Target: FeS cluster biogenesis domain-containing protein from Paenibacillus

Target sequence: MQITMTDGAVEQIKNKLPAGDGELKLAFDTEDCGCAVTGVPTLWITDRPNKQDVRAEGTPIPVWYDKHHELYFEDRMTLDYEPSRGDFVLKSRGQIYNAKMRLVDKRQQH

Starting nanobody (numbered sequentially along the chain): QVKLQESGGGLVQPGESLTLSCAVSVRIESFNRVGWYRQAPGKQREMVASIGRLGTPHYLDSVKGRFTVSRDNTKNTVKLQMNSLKPEDTAIYYCNAIMFSDSRLYEYWGQGTQVTVSS

Backbone model:
Amino acid sequence: MQITMTDGAVEQIKNKLPAGDGELKLAFDTEDCGCAVTGVPTLWITDRPNKQDVRAEGTPIPVWYDKHHELYFEDRMTLDYEPSRGDFVLKSRGQIYNAKMRLVDKRQQH
Amino acid sequence: QVKLQESGGGLVQPGESLTLSCAVSVRIESFNRVGWYRQAPGKQREMVASIGRLGTPHYLDSVKGRFTVSRDNTKNTVKLQMNSLKPEDTAIYYCNAIMFSDSRLYEYWGQGTQVTVSS
């Protein structure tokens, strides 16, 4: 799975995740989800990748995702940042997966 | 309420064919991806075949060239054509569908249909 990061997205991630200080993960937030909902795409800062995590291709900042989630997305996506709202945007040529995507620091929240 | 109902499972001999069908209770165009998973006793559930909104299929390596996934938007069905069946294909086969609505991933599962390939 290939993810293109825009310059704005890269800058915002670097402000919260200096190199070597953790790992960036594309995850699903399942908090407050209904029966059929597996969650909302969310960026997490984590301490370490999990055993099932794999790296996305083409990212200037390493991005991990659960291999089992690969089929939820597309082969080529863009991670963008909308500075007027302060939101990340996950999209492809054909759809917007999340226009209000958060970056959540999960380190030391155990 | 979204419902998925599988049919077409059964007992067959090695080398034979089966066609699985999954009827969907809503417009099948609403889904980002539809497909088939299977689970053999004592194993984890695995993706067998899936097909996206643009019609691009994905297959488990061990079934490539033998299985074909397709969707019929007029009948609201997804089908799995299984050719050259092997004993290793014995499993419960589940229809699966996913959609994104308001940035939320919704995932739906059928009840499963048994496929048994005798040795």

All structures and outcomes here are computed predictions, plausible but unverified by measurement.

## Variant 1: CDR3

Q: The binder's S103 hydrogen-bonds to and rests against target N98, while its Y106 touches target V37. Would a variant with S103D and Y106F beat the starting design?

A: Probably not; it is predicted to fall short, with no reliable binding arrangement. A charged aspartate may suit N98 less well than serine does, or the tyrosine hydroxyl may matter. The starting design stays.

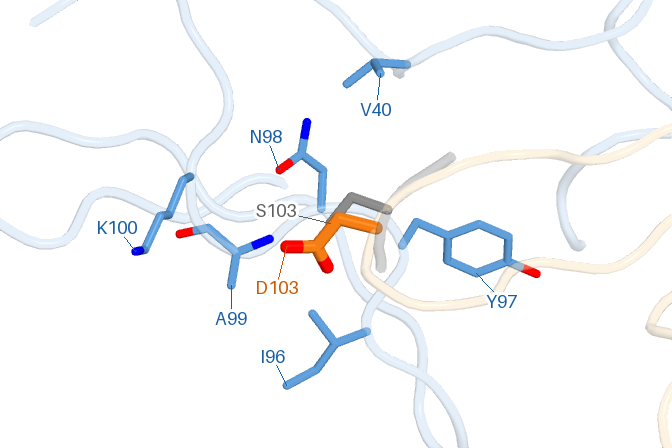
S103D near target Y97, N98 and A99, with the old side chain gray, the new one orange and target residues blue. The close-ups each come from a single predicted structure, whose polar contacts are dashed; a bond that most other predictions lack is treated as absent in the text.

## Variant 2: All three loops

Q: Binder R33 lies against target L71 and hydrogen-bonds to its backbone, S50 grazes L71, and R104 touches target V40. What happens with R33M, S50G and R104E?

A: Predicted binding drops sharply, and the complex becomes uncertain. Methionine cannot supply arginine's hydrogen bond, and glutamate brings negative charge toward an acidic stretch of the target. Either could contribute, as could the flexible glycine.

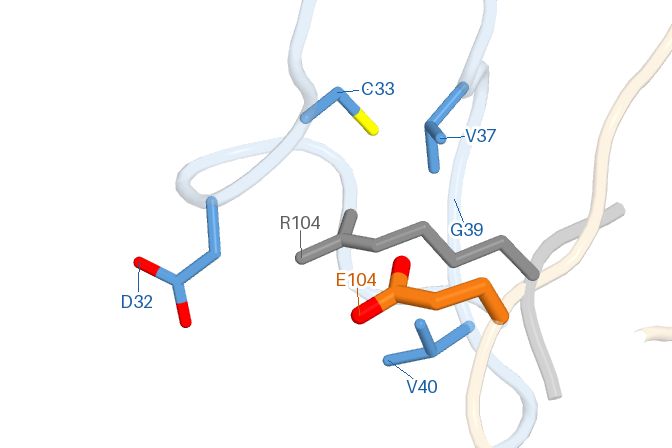
R104E near target D32, V37 and V40.

## Variant 3: Position 58

Q: H58, in the binder's CDR2, rests against target L71. Is the binder improved by H58K?

A: It appears so; modelled binding improves. K58 forms a salt bridge with target D75, probably because lysine is long and reliably positive enough to pair with that acid. H58K is carried forward.

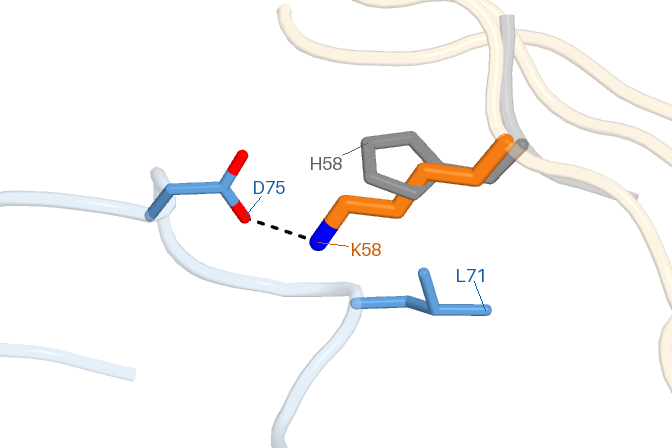
H58K with target L71 and D75.

## Variant 4: CDR1 and CDR2

Q: Binder N32 hydrogen-bonds to target Q95, and S50 only brushes target L71. Would N32H with S50W outdo the best design so far?

A: Probably not; it is expected to fall far short, and no convincing complex emerges. Histidine may miss the bond to Q95, or tryptophan may be too large for a serine's space.

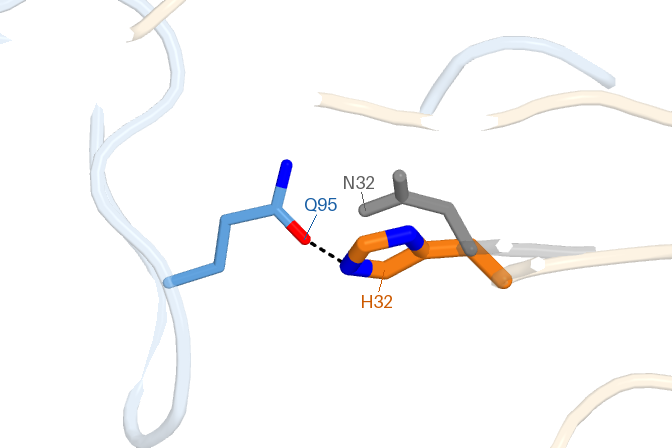
N32H beside target Q95.

## Variant 5: Positions 31 and 52

Q: Neither F31 in the binder's CDR1 nor G52 in its CDR2 touches the target consistently. What follows from F31L and G52S?

A: Predicted binding increases. Neither new residue makes a lasting contact, so the contacts do not explain the gain; an effect on loop shape is one possibility. Both replacements are kept.

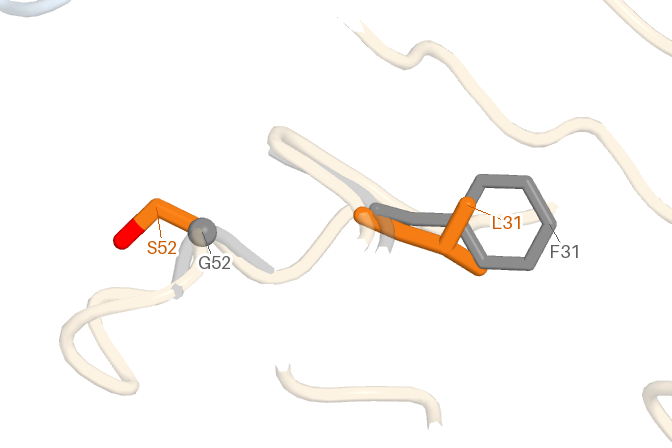
F31L and G52S, with no target residue near enough to draw.

## Variant 6: Position 101

Q: S101, in the binder's CDR3, has no regular partner on the target. Does S101L improve the binder?

A: It appears not; predicted binding is essentially unchanged. Leucine finds no partner either, and a hydrophobic side chain presumably adds little without a surface to cover. S101 stays.

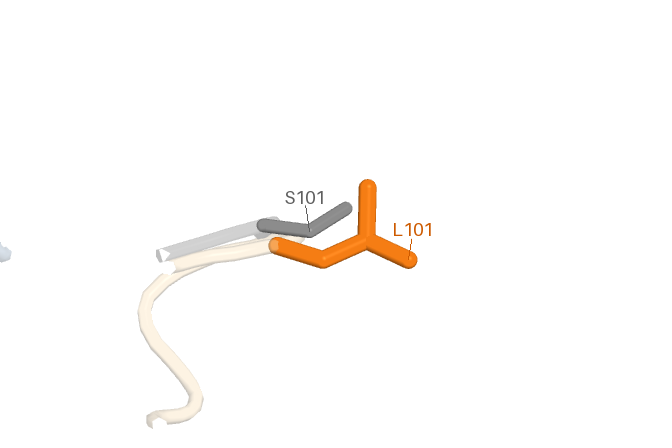
S101L, with no target residue close enough to show.

## Variant 7: Position 28

Q: Binder I28, in CDR1, makes no consistent target contact. Would an I28V variant beat the best design so far?

A: Probably not; they are predicted to be about even. The smaller valine also stays clear of the target. Binder L105 loses its packing against target T38, at no evident cost. I28 is retained.

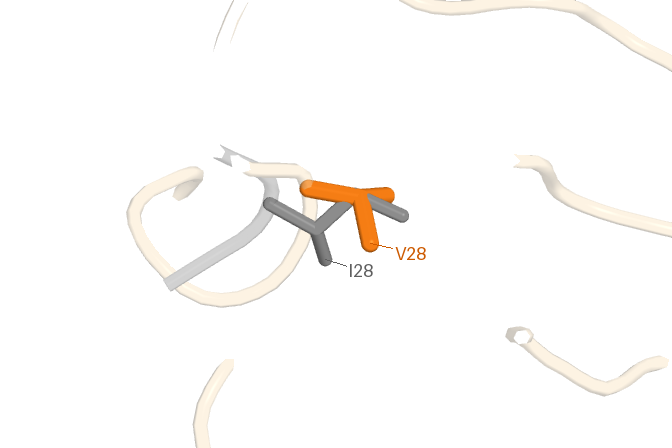
I28V, with no target residue within drawing range.

## Variant 8: CDR1 and CDR3

Q: Binder N32 hydrogen-bonds to target Q95, Y106 covers target A36 and V37, and Y108 touches A36. What happens with N32L, Y106Q and Y108H?

A: Computed binding decreases greatly, leaving no dependable placement. Leucine's side chain cannot hydrogen-bond to Q95, and both tyrosines give way to smaller polar residues against a nonpolar patch. The blame cannot be divided among them.

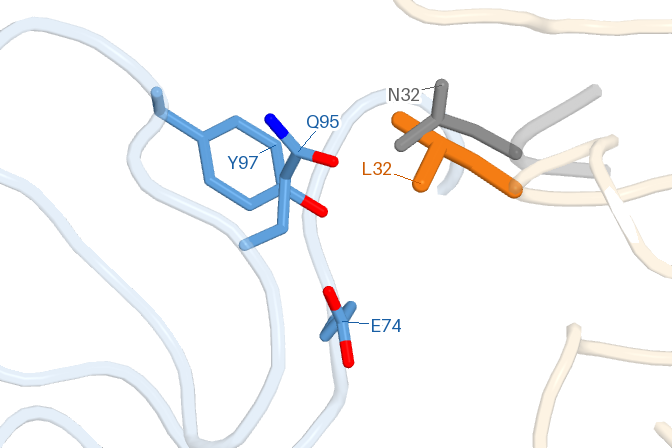
N32L near target E74, Q95 and Y97.

## Variant 9: Positions 103 and 105

Q: Binder S103 hydrogen-bonds to target N98 and the backbone of Y97. Binder L105 nestles against target F28, T38 and Y72, pairing its backbone with T38 and G39. Is the binder improved by S103G and L105A?

A: It appears not; predicted binding is much worse, and the model cannot place the binder reliably. Glycine removes the serine hydroxyl and alanine removes most of leucine's hydrophobic bulk, which together probably loosen CDR3's hold.

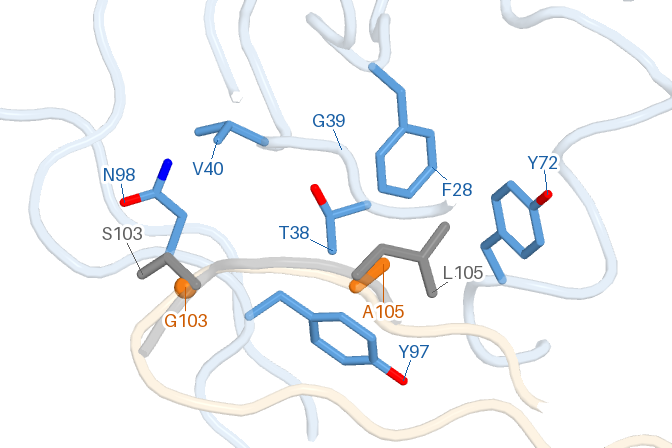
L105A and S103G near target F28, T38, Y72 and N98.

## Variant 10: CDR2 and CDR3

Q: Binder R53 hydrogen-bonds to target Q95, while P57 and M99 lack steady contacts. Would R53K, P57I and M99R together beat the best design so far?

A: Most likely, yes, according to the prediction. K53 gives up Q95 for a backbone hydrogen bond to target E74, which also gains bonds from binder S52 and the backbone of L54. Binder R33 adds one to the backbone of target F73. Meanwhile, binder E107 loses its bond to target Y72, Y108 leaves target A36, and I57 and R99 find no lasting partners.

CDR2 seems to settle around E74, whose carboxylate readily accepts hydrogen bonds. No one replacement can take the credit, and all three are carried forward.

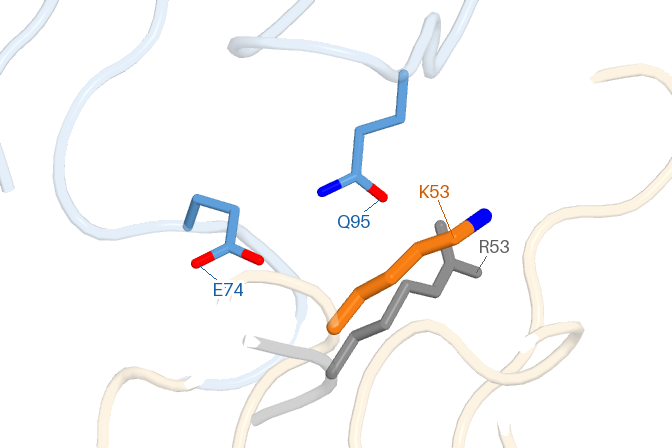
R53K with target E74 and Q95.

## Variant 11: Positions 54 and 104

Q: Binder L54 lies against target E74 and R93, with a backbone hydrogen bond to E74, and R104 touches target V40. What do L54M and R104Q do?

A: Predicted binding decreases. Q104 still touches V40, and binder E107 regains its bond to target Y72. M54 keeps only its packing on E74, however, and K53 also loses its backbone bond there. A looser grip on E74 may be the cause, though losing arginine's charge could matter too.

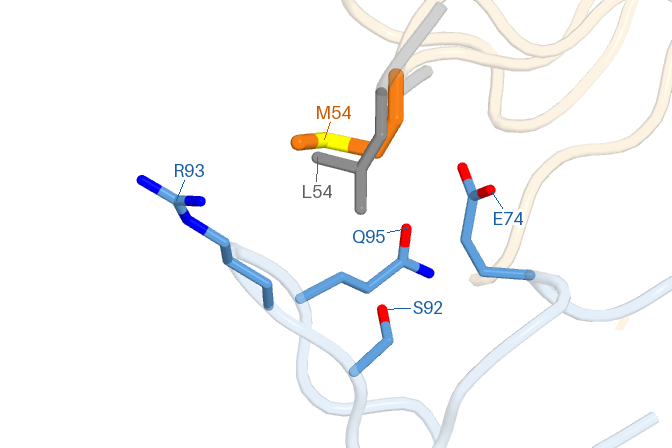
L54M near target E74, S92 and R93.

## Variant 12: Positions 50, 54 and 107

Q: Binder S50 skims target L71, L54 holds target E74 and touches R93, and E107 lightly meets target A36, T38 and Y72. Do S50L, L54A and E107K improve the binder?

A: It appears not; modelled binding worsens greatly, with no trustworthy complex. Leucine may crowd position 50, alanine offers less packing at 54, and lysine reverses the charge at 107. Any of these could be responsible.

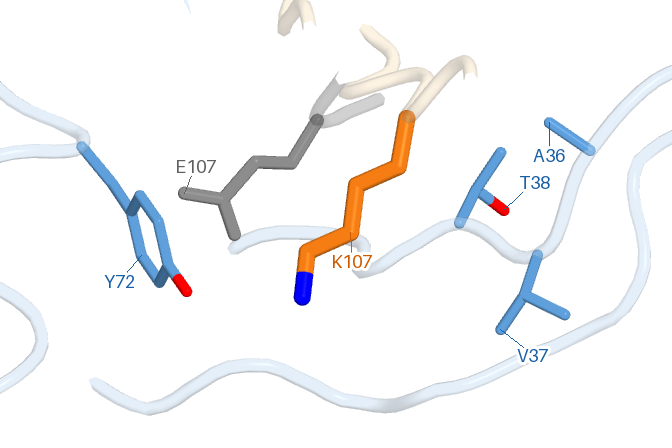
E107K near target A36, T38 and Y72.

## Variant 13: Positions 53 and 107

Q: Binder K53 bonds through its backbone to target E74, and E107 grazes target A36, T38 and Y72. Would K53D with E107L surpass the best design so far?

A: Probably not; it is predicted to fall well short, and its position on the target is unclear. Aspartate may be repelled by E74, although leucine's part cannot be separated out.

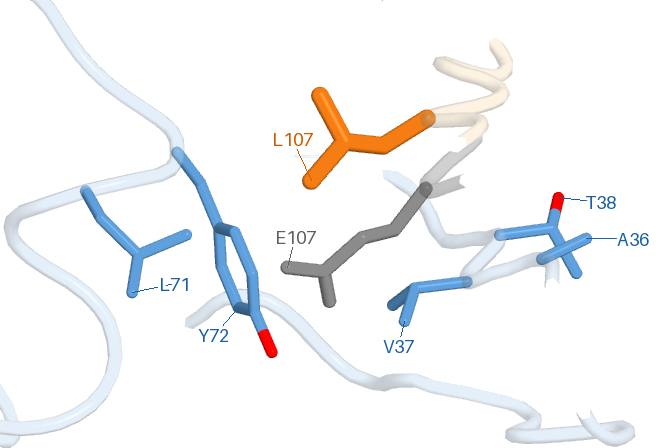
E107L near target A36, T38 and Y72.

## Variant 14: Two CDR3 contacts

Q: Binder S103 hydrogen-bonds to target N98, while L105 sits against target F28, T38 and Y72 and pairs with the T38 and G39 backbone. What happens with S103V and L105D?

A: Expected binding falls steeply, and no clear complex forms in the model. Valine lacks the hydroxyl for N98, and aspartate would put a charge among aromatic rings, where shedding water is probably costly.

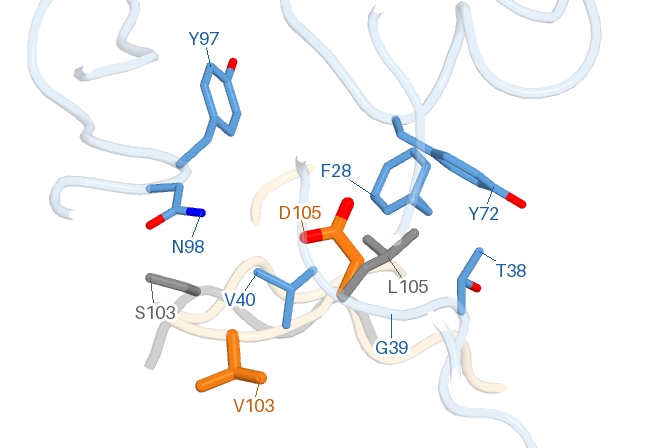
L105D and S103V, laid onto the earlier design's pose, near target F28, Y72 and N98.

## Variant 15: Positions 32, 106 and 107

Q: Binder N32 hydrogen-bonds to target Q95, Y106 rests on target V37, and E107 brushes target A36, T38 and Y72. Is the binder improved by N32K, Y106I and E107A?

A: It appears not; predicted binding is far poorer, without a reliable placement. Lysine may be too long for the bond to Q95, and isoleucine lacks tyrosine's flat face. Every variant replacing N32 or Y106 has fared badly, but always with other replacements present.

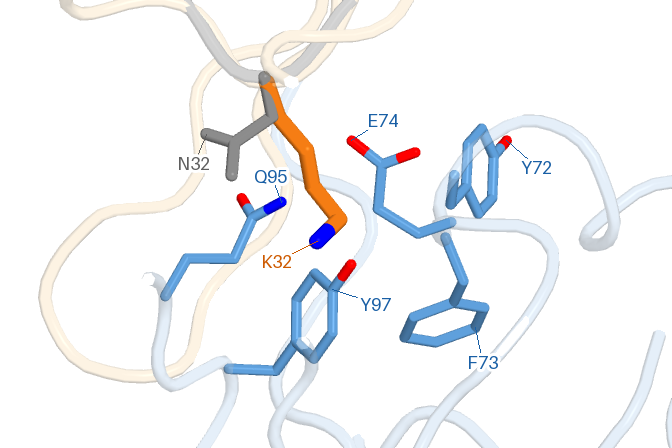
N32K, laid onto the earlier design's pose, near target E74, Q95 and Y97.

## Variant 16: Arginines in CDR2

Q: Binder L54 touches target R93 and E74, bonding to the latter through its backbone, and T56 just reaches target E74 and D75. Would L54R with T56R beat the best design so far?

A: Probably not; it is predicted to fall short. R54 forms a salt bridge with E74, and R56 one with D75. Binder R104 and Y106 gain contact with target T38, and E107 bonds to target Y72. Yet the hydrogen bonds from binder positions 52 to 54 to E74 disappear, as does R33's to target F73. Exposed salt bridges apparently do not repay the loss of that close fit.

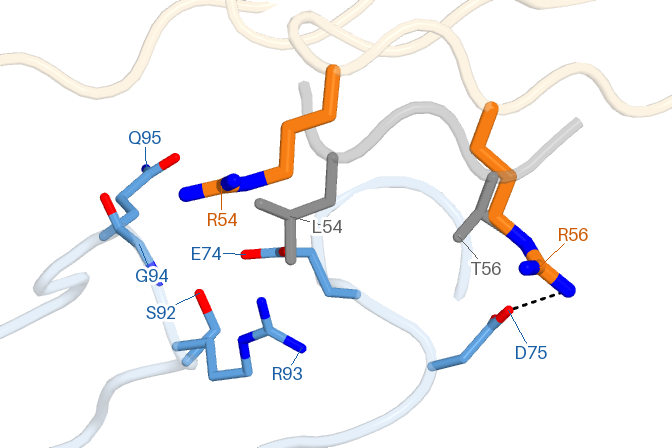
L54R and T56R near target E74, D75 and R93.

## Variant 17: Positions 52, 105 and 107

Q: Binder S52 hydrogen-bonds to target E74, L105 fits against target F28, T38 and Y72 with backbone bonds to T38 and G39, and E107 skims target A36, T38 and Y72. What comes of S52N, L105I and E107R?

A: Predicted binding decreases sharply, and the complex is poorly defined. Isoleucine branches closer to the backbone than leucine and may fit badly, though the larger residues at 52 and 107 are equally suspect.

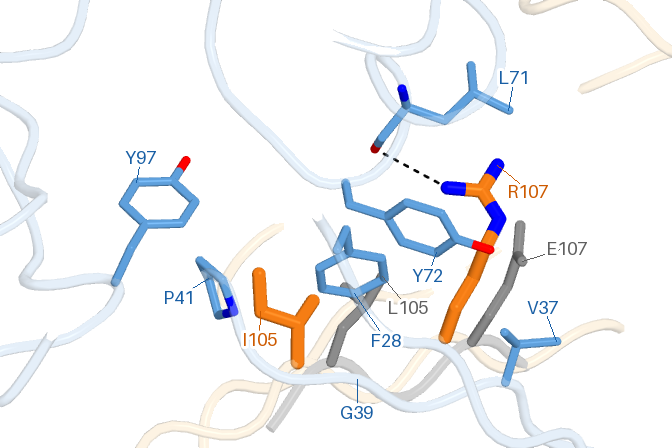
L105I and E107R near target F28, V37 and Y72.

## Variant 18: Positions 98 and 107

Q: Binder I98 rests against target Y72, and E107 makes only glancing contact with target A36, T38 and Y72. Do I98L and E107H improve the binder?

A: It appears so; computed binding improves. L98 keeps the contact with Y72. H107 packs against that ring, hydrogen-bonds to T38 and pairs backbones with A36. Binder R33 loses its bond to target F73, and F100 loses a contact with Y72. Histidine's polar ring plausibly suits a spot between a tyrosine and a threonine, but L98 may also help. Both are kept.

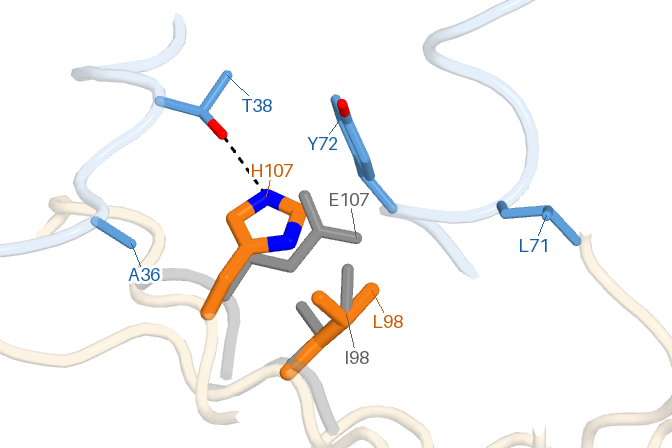
E107H and I98L with target A36, T38, L71 and Y72.

## Variant 19: Position 100

Q: Binder F100, in CDR3, sits among target F28, P41, F73 and Y97. Would an F100K variant beat the best design so far?

A: Probably not; it is predicted to fall far short, with no credible complex. As the only replacement, it shows that this position matters in the model. A charged lysine likely cannot stand in for a ring in this hydrophobic pocket.

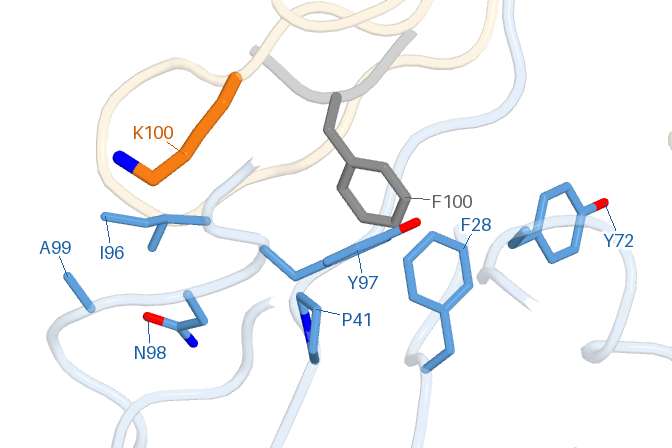
F100K near target F28, P41 and Y97.

## What the target favors

The best design overall is variant 18, carrying F31L, G52S, R53K, P57I, H58K, I98L, M99R and E107H. It is predicted to bind far better than the start, with a confidently modelled interface.

Final sequence: QVKLQESGGGLVQPGESLTLSCAVSVRIESLNRVGWYRQAPGKQREMVASISKLGTIKYLDSVKGRFTVSRDNTKNTVKLQMNSLKPEDTAIYYCNALRFSDSRLYHYWGQGTQVTVSS

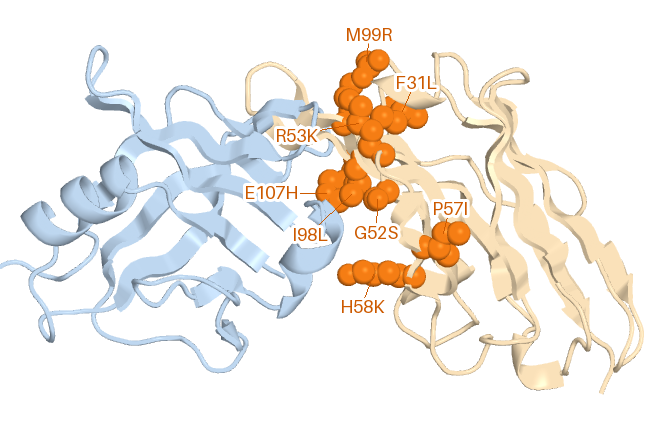
The whole final complex, with the target pale blue, the binder pale orange and side chains that differ from the start as orange spheres.

The predictions favor a hydrophobic center in CDR3: phenylalanine at 100 among target F28, P41, F73 and Y97, and leucine at 105 against target F28, T38 and Y72, its backbone paired with T38 and G39. Binder L98 and H107 also cover Y72, with histidine adding hydrogen bonds, while Y106 covers target V37 and R33 and framework M47 meet target L71.

Around this center, they favor short polar side chains, binder N32 for target Q95 and S103 for target N98, and well-placed positive ones. In the final model, binder K58 pairs with target E70 and D75, and R104 with target E31. Target E74 appears best held by binder S52 and the backbone of K53 and L54.

The predictions argue against charge in the hydrophobic center, acids facing the target's acidic patches, bulk at binder position 50, and salt bridges gained at the expense of CDR2's hydrogen bonds. Only H58K and F100K tie a gain or loss to a single replacement, so the other preferences are inferences from contacts and combined changes.